Sequence variants of a nanobody directed at a GIY-YIG domain-containing protein

The target is a GIY-YIG domain-containing protein from Streptomycetaceae.

Target sequence: MTLGDQGGLGNYAEFKLSITQALGDQLAEHLAALTKAPLTAENLAKLPPLKGVYQLYRHGKLVYIGKADKSLPQRLSKHLRKLSGRENTDIDQITFTALSVDEDFNAVTPEELLIKKHQGDGEAPWNYNGFGINDPGRERDTTFFGPDHFDQLYPARLDWVIDGLPVGNVDLKSLLHIAKTNLPYTFRYAYYRDKKKVEFYAGFEIALATSEMTADEFFQLVSAQLPSPWQITVLPGYVVMYPEKLRSKSARKYYIEGESFPPDDLT

Starting nanobody (VHH), numbered sequentially along the chain: EVQLVESGGGLVQPGRSLTLSCAASGFTFDRYTMGWYRQAPGKQRELVAAILPKVPNYADSVKGRFTISRDNAKNSIYLQMNSLRPEDTALYYCAALGLNSSEKNYWGQGTQVTVSS

This is the structural model for those sequences.
């Protein structure tokens, strides 16, 4: 046994092993050796449906470290969909690496090891700025979203094309459901989870001549069918619709009775 | 009694324009969704344009070429049809659309639009 500078007994010494650091270093080395691939449906289809860890890069810089508990291609496809619905992402400059990982890490997840290894210097900023949250909740609807928040940097696209709309007369309940399913960001509306109250929307019909329109056109059209005090509020990363005049510190746009307003025009 | 009376149809050459008009009476006009439908021979009636009180929407085949508008003071709607094509040839109907399945829709008699060399 070797005695260090701190001294010790000839028949005794300390042996320290950080299993978590050794595992984190090994994971980081394997990921660093991989070639980044564009985050595209074609490249994700090539991945085996295995559990693992992955890293996202924007313009070649590490922005996010995540895990897939069931399927790497499925998890990464959800991110591709989310990012495709956002402004300013430069989606063509988003790349990924992925590593399949055995589940024997129940005590400390491989994702946590990689995040811990990359702490400091602002690496993986999307792990800390709200990227993983799709619906911040009702209590956040009126609050301030800081300038470094993911949703402020990469806001929900209003030029997103909603397709699959039924041509002809469609009830508003069905129309809202189709839009909520199609949009790559949260659209939360009053009564959505209330089986009784959601029937309110079934009393409204909309004549659609087209099977597709932008989210901007869609929200304007829906707001035209609903009376005061209904409004649709565009927040940085999601959209809400409620029968209440709600001022939000971070709203981007309001739709009221078929017209749209910037946030400064409402009282 | 509800009446919807279309006018402005006719024979025009491809690439030309027409304006259809529909005068409405017998209901609360400014609160109804109004629409223009068309039916070509041997085809089903299709919605071409609809206007909720303030917001229009258009069939893909006419978007950018046709404009629906309404004048609540005159109880009228209009369809401005630009860059007409032979496939726009149809009988055009004005409609007042019920808010739900329990409310009656009202239809005009139609005005013929023929686009031909």
């Amino acid at each position: 046994m070797t005695l260090g500078d701190q001294g010790g007994l000839g028949n005794y010494a300390e042996f320290k092993l950080s299993i978590t650091q050794a595992l984190g270093d090994q994971l980081a080395e394997h990921l660093a050796a991989l070639t980044k691939a564009p985050l595209t449906a074609e490249n994700l289809a090539k991945l085996p449906p295995l559990k693992g860890v992955y890293q996202l890069y924007r313009h070649g810089k590490l922005v996010y470290i995540g895990k897939a508990d069931k399927s790497l291609p499925q998890r990464l496809s959800k991110h591709l969909r989310k990012l495709s619905g956002r402004e300013n992402t430069d989606i063509d400059q988003i790349t990924f690496t992925a590593l399949s990982v055995d589940e024997d890490f129940n005590a400390v997840t491989p994702e946590e090891l990689l995040i811990k290894k990359h702490q400091g210097d602002g690496e993986a900023p999307w792990n800390y700025n709200g990227f993983g949250i799709n619906d911040p909740g009702r209590e956040r609807d009126t609050t301030f979203f800081g300038p470094d928040h993911f949703d402020q940097l990469y806001p929900a696209r209003l030029d997103w094309v909603i397709d699959g709309l039924p041509v002809g007369n469609v009830d508003l309940k069905s129309l809202l459901h189709i839009a909520k399913t199609n949009l790559p960001y949260t659209f939360r509306y009053a009564y959505y989870r209330d089986k009784k109250k959601v029937e309110f929307y079934a009393g409204f019909e909309i004549a659609l001549a087209t099977s597709e329109m932008t989210a901007d056109e869609f929200f304007q059209l829906v707001s035209a069918q609903l009376p005061s005090p209904w409004q649709i509020t565009v927040l940085p990363g999601y959209v809400v619709m409620y029968p209440e005049k709600l001022r939000s510190k971070s709203a981007r746009k309001y739709y009221i009775e078929g017209e749209s307003f910037p946030p400064d025009d409402l009282t | 009694e509800v009446q919807l009376v279309e006018s402005g149809g006719g024979l025009v050459q491809p690439g030309r324009s027409l304006t259809l008009s529909c005068a409405a009476s017998g209901f609360t006009f400014d609160r109804y969704t109004m629409g223009w439908y068309r039916q070509a021979p041997g085809k089903q009636r299709e919605l071409v344009a609809a206007i909720l009180p303030k917001v229009p929407n258009y069939a893909d085949s006419v978007k950018g070429r046709f404009t629906i508008s309404r004048d609540n003071a005159k109880n009228s709607i209009y369809l401005q049809m630009n860059s007409l094509r032979p496939e726009d040839t149809a009988l055009y109907y004005c409609a007042a659309l019920g808010l739900n399945s329990s409310e009656k829709n009202y239809w005009g008699q139609g005005t013929q639009v023929t686009v031909s060399s």

All structures and effects on binding described here are computed predictions, not laboratory measurements.

The N57I substitution in CDR2 greatly reduces predicted affinity relative to the starting nanobody, which serves as the parent sequence. Binder N57 hydrogen-bonds to the backbone of target A207 and A209 and rests against L208 and L221. Isoleucine is similar in size, but its side chain cannot form hydrogen bonds, which may explain why the mutant has no reliable binding pose.

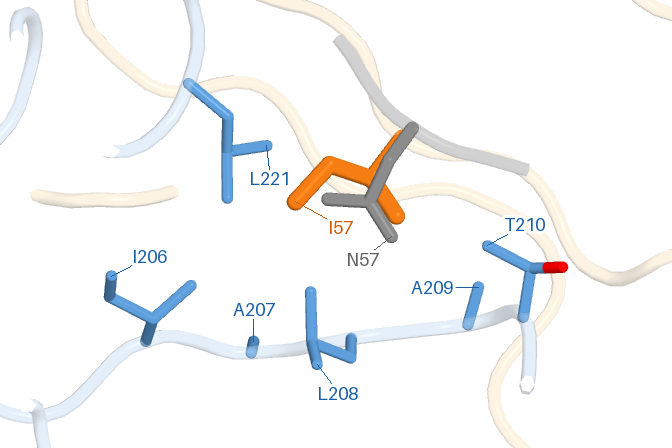
N57I overlaid on the parent pose, with the old side chain in gray, the new one in orange and target residues I206 to T210 and L221 in blue. These views use one predicted model apiece and draw its polar contacts as dashes; the text follows the consensus of the predictions, so the two can differ.

The N57I+L99P+N100R mutant is expected to bind far less strongly than the parent sequence. It cannot be placed on the target with confidence. In the parent, CDR3 residue L99 forms a backbone-to-backbone hydrogen bond with target E205, while N100 only grazes target G203 and E205. Proline could disturb that backbone pairing, but N57I is enough to account for the loss.

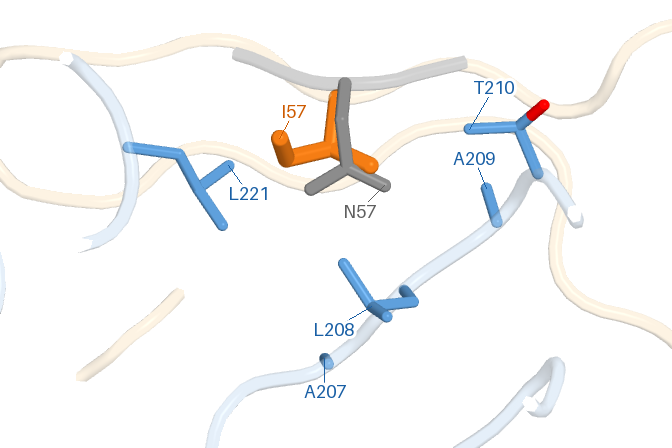
N57I from this mutant, overlaid on the parent pose beside target A207 to T210 and L221.

Modelled with the target, L52N+N57I+N100R is a much weaker binder. Parent L52, in CDR2, lies against target I206 and Q225, but the mutant's pose is too uncertain to assign new contacts. Because N57I is again present, the result says little about the other two edits.

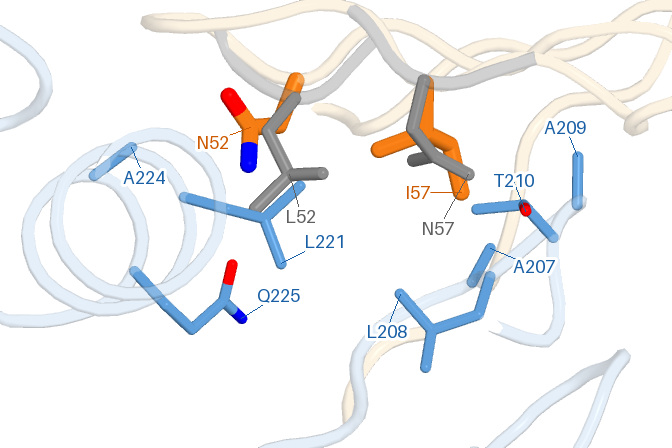
N57I and L52N overlaid on the parent pose, with target A207 to T210, L221, A224 and Q225.

For predicted binding, N57W+G98K+L99H is very harmful. No dependable complex emerges. Tryptophan is probably too bulky to reproduce the bonds from binder N57 to the target backbone. Binder G98 and L99 both lie by target E205 in the parent, and their replacement may also contribute.

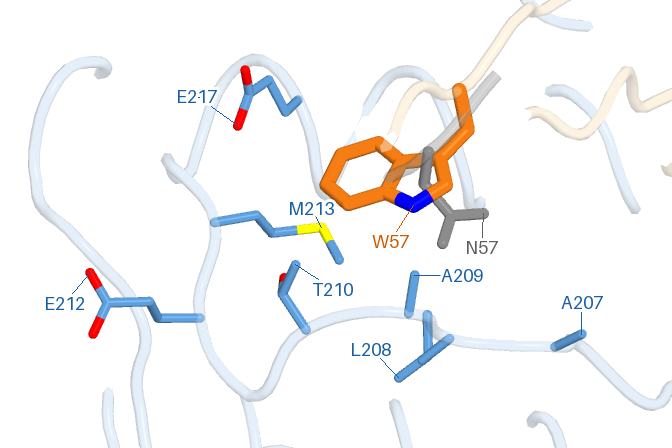
N57W with target A207 to T210, E212, M213 and E217.

In the predictions, N57V+L99H+S101H appears to compromise binding severely. The nanobody again lacks a well-defined pose. Valine, like isoleucine, has no amide to offer target A207 and A209. The CDR3 edits replace two residues that hydrogen-bond to target E205, and their effects cannot be separated from that of N57V.

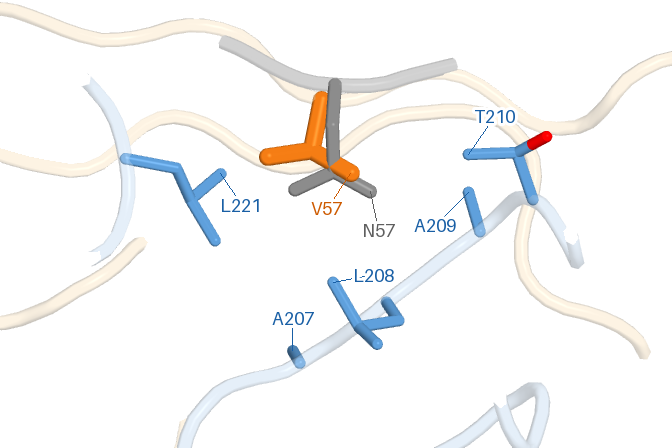
N57V overlaid on the parent pose, with target A207 to T210 and L221.

Introduced into the parent sequence, L99R boosts predicted binding and is carried forward. Arginine keeps the backbone hydrogen bond that leucine makes with target E205 and gains no steady contact, so the contacts do not explain the improvement. A positive side chain may simply suit the neighbourhood of this glutamate better than a hydrophobic one.

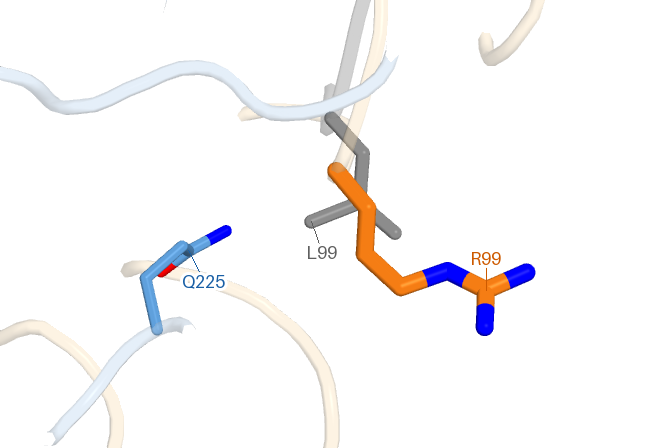
L99R with target Q225.

The N100R substitution enhances predicted affinity and joins L99R in the parent sequence. Whereas asparagine only brushes target G203 and E205, arginine hydrogen-bonds to the G203 backbone and lies against G203 and F204. Binder S101 also gains packing against target E205. The longer side chain seems to reach a surface that asparagine hardly engages.

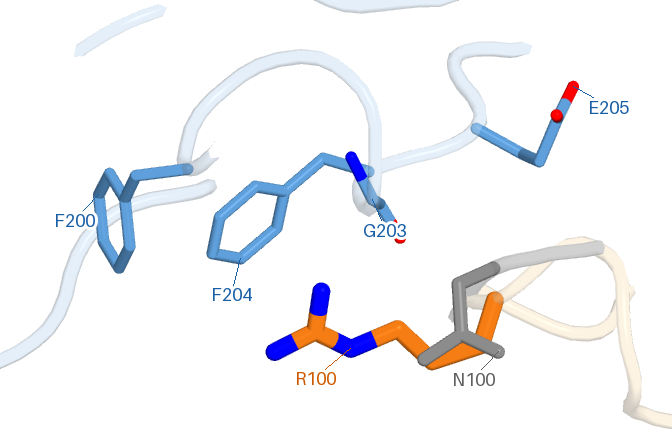
N100R with target F200, G203, F204 and E205.

The Y58S mutant is predicted to bind less strongly than the parent sequence and is not kept. Both tyrosine and serine make only marginal contact with target A209 and T210. Nearby, binder N57 loses its packing against target L208, while binder L52 gains contact with target A224. The aromatic ring may therefore act indirectly, by supporting the shape of CDR2.

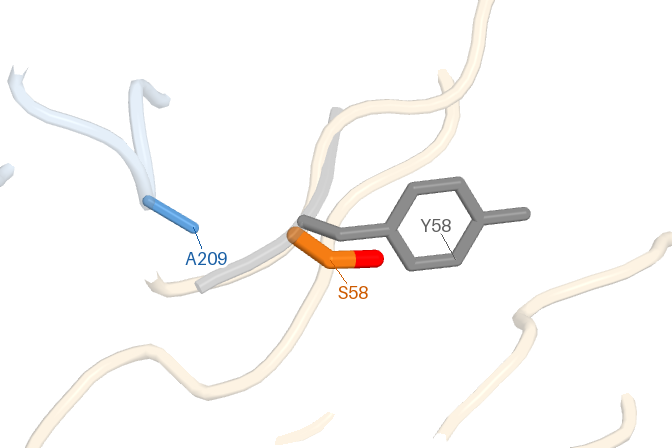
Y58S with target A209.

Modelled in the complex, V55L is seemingly no different as a binder, and valine stays. In the parent, this CDR2 residue sits against Q220 and L221 on a target helix. Leucine keeps only the L221 contact, and binder N57 no longer packs against target L208. The larger aliphatic side chain appears to be tolerated without adding anything.

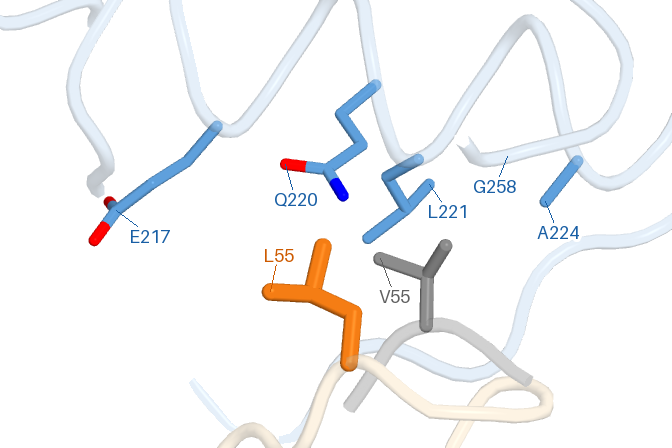
V55L with target E217, Q220, L221, A224 and G258.

For computed binding, N105D is essentially inconsequential and is not adopted. Binder N105, in CDR3, scarcely reaches target N169, and aspartate makes no persistent contact. The added negative charge probably lies too far from the interface to matter.

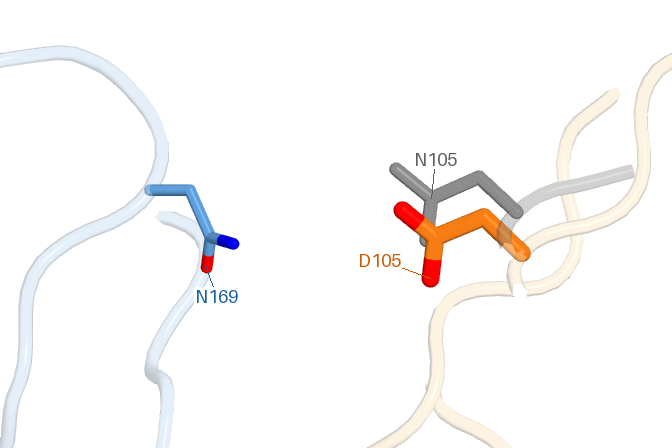
N105D with target N169.

N105S likewise appears neutral in the predictions, leaving the parent sequence unchanged. Serine also gives up the faint contact with target N169, consistent with a peripheral role for binder position 105.

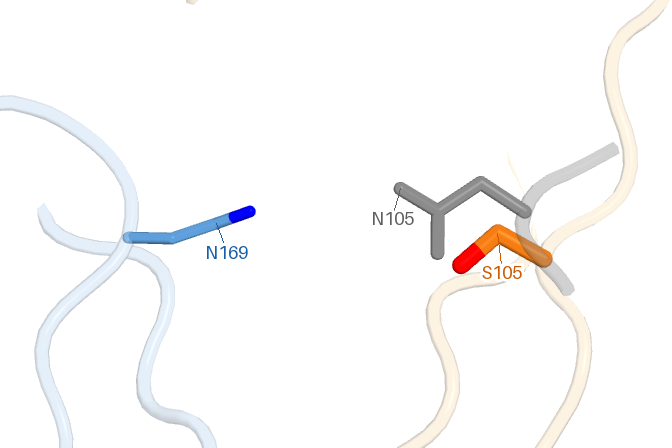
N105S with target N169.

Placed in the parent sequence that now carries L99R+N100R, N57I sharply impairs predicted binding. The edit removes the amide that bonds to the backbone of target A207 and A209 beside L208, and no trustworthy pose results. The CDR3 arginines apparently cannot compensate for this loss.

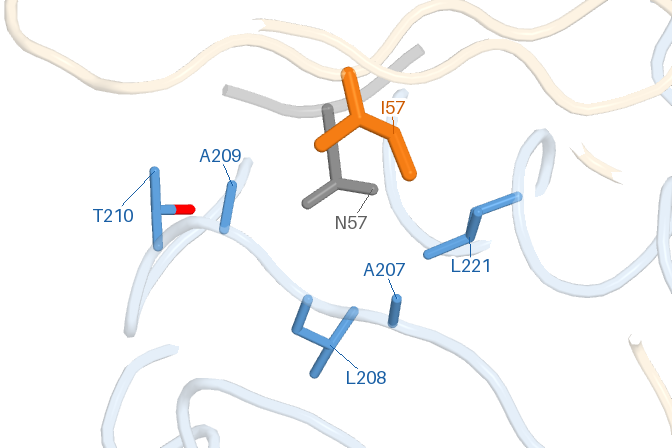
N57I with target A207 to T210 and L221.

The A50V+K54Y+R99H combination greatly reduces predicted affinity and is discarded. Its placement on the target is uncertain even though binder N57 is intact. In the parent, A50 lightly touches target A207, K54 forms a salt bridge with target E259, and R99 pairs with the backbone of target E205. Losing two positive charges near glutamates could be responsible, as could crowding by valine, but none of these edits is examined alone.

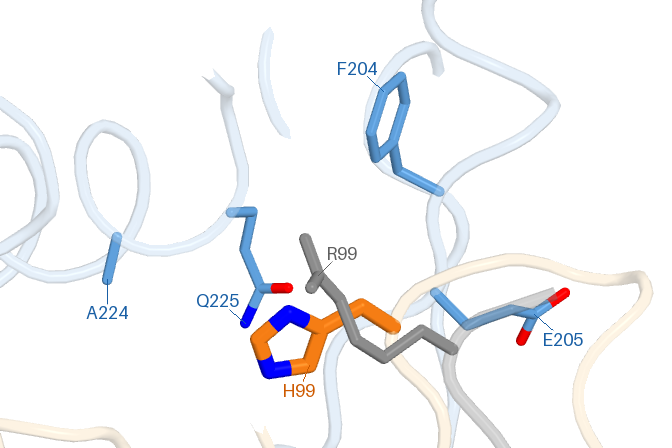
R99H with target F204, E205, A224 and Q225.

The L52N+K54R+S101K mutant is predicted to bind more strongly than the parent sequence, and all three edits are retained. Where binder L52 rests against target I206, asparagine hydrogen-bonds to the backbone of target A207, packs against A207 and L221, and bonds to target Q225 through its own backbone. Binder R54 preserves the packing and salt bridge with target E259 and adds a hydrogen bond to the backbone of target E257. Binder K101 lies against target E205 as serine does, and binder A50 now packs against target A207. The new hydrogen bonds plausibly underlie the gain, although no single edit can be credited. The earlier loss with L52N+N57I+N100R most likely reflects N57I.

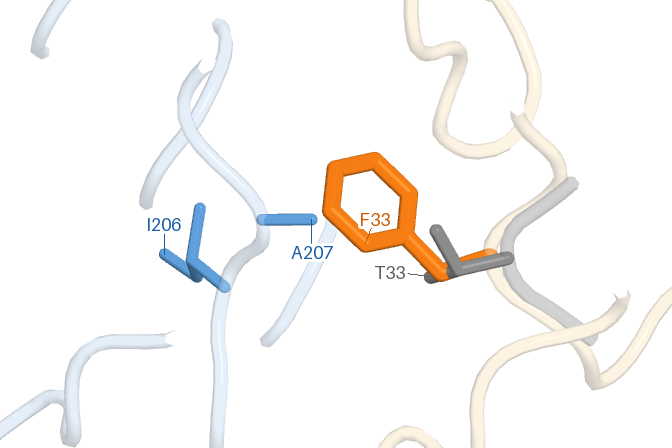

Correction of order is not implied by the grouping above: T33F is evaluated before L52N+K54R+S101K, against the parent sequence carrying only L99R+N100R. Modelled with the target, T33F is a weaker binder and is not kept. This CDR1 position exchanges a faint contact with target A207 for an equally faint one with I206, and binder R99 gains a hydrogen bond to target Q225. These contacts do not explain the loss, though the bulky ring may fit poorly.



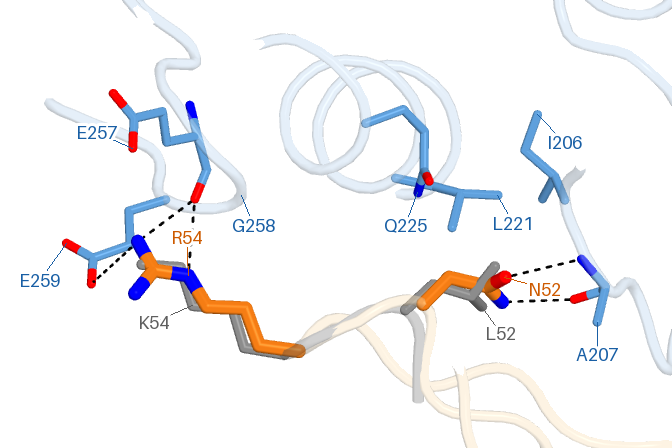
L52N and K54R with target I206, A207, L221, Q225 and E257 to E259.

The best design overall carries L52N+K54R+L99R+N100R+S101K and is predicted to bind far more strongly than the starting nanobody, with a confidently modelled interface.

Final sequence: EVQLVESGGGLVQPGRSLTLSCAASGFTFDRYTMGWYRQAPGKQRELVAAINPRVPNYADSVKGRFTISRDNAKNSIYLQMNSLRPEDTALYYCAALGRRKSEKNYWGQGTQVTVSS

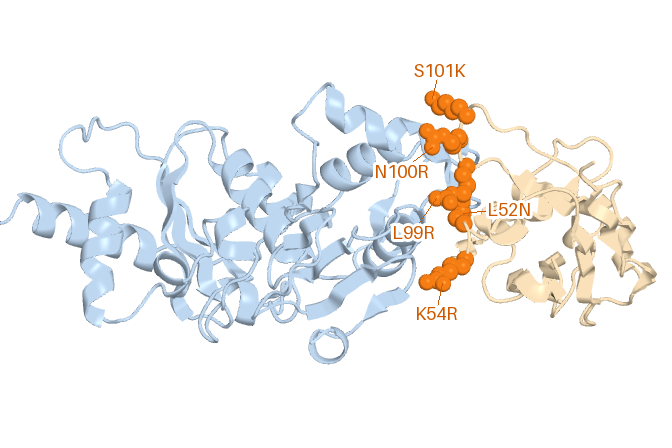
The final complex, with the target in pale blue, the binder in pale orange and the side chains that differ from the start as orange spheres.

The predictions favor a binder that hydrogen-bonds to the target backbone from E205 to A209. Asparagine at binder position 57 is central, since every mutant replacing it fares far worse, and asparagine at 52 engages the same stretch. Around them, binder L47 and the small A50 cover target A207, while P53 and an aliphatic residue at 55 meet the target helix bearing L221 and A224.

Positive side chains are favored near the target's glutamates, with binder R54 at E259 and binder R99, R100 and K101 around E205. Of these, only R99 and R100 are shown to help individually, and the contacts of R100 are not evident in the final complex. Binder position 105 tolerates small polar alternatives. The predictions argue against hydrophobic replacements at 57, serine in place of Y58, phenylalanine at 33 and the combination A50V+K54Y+R99H.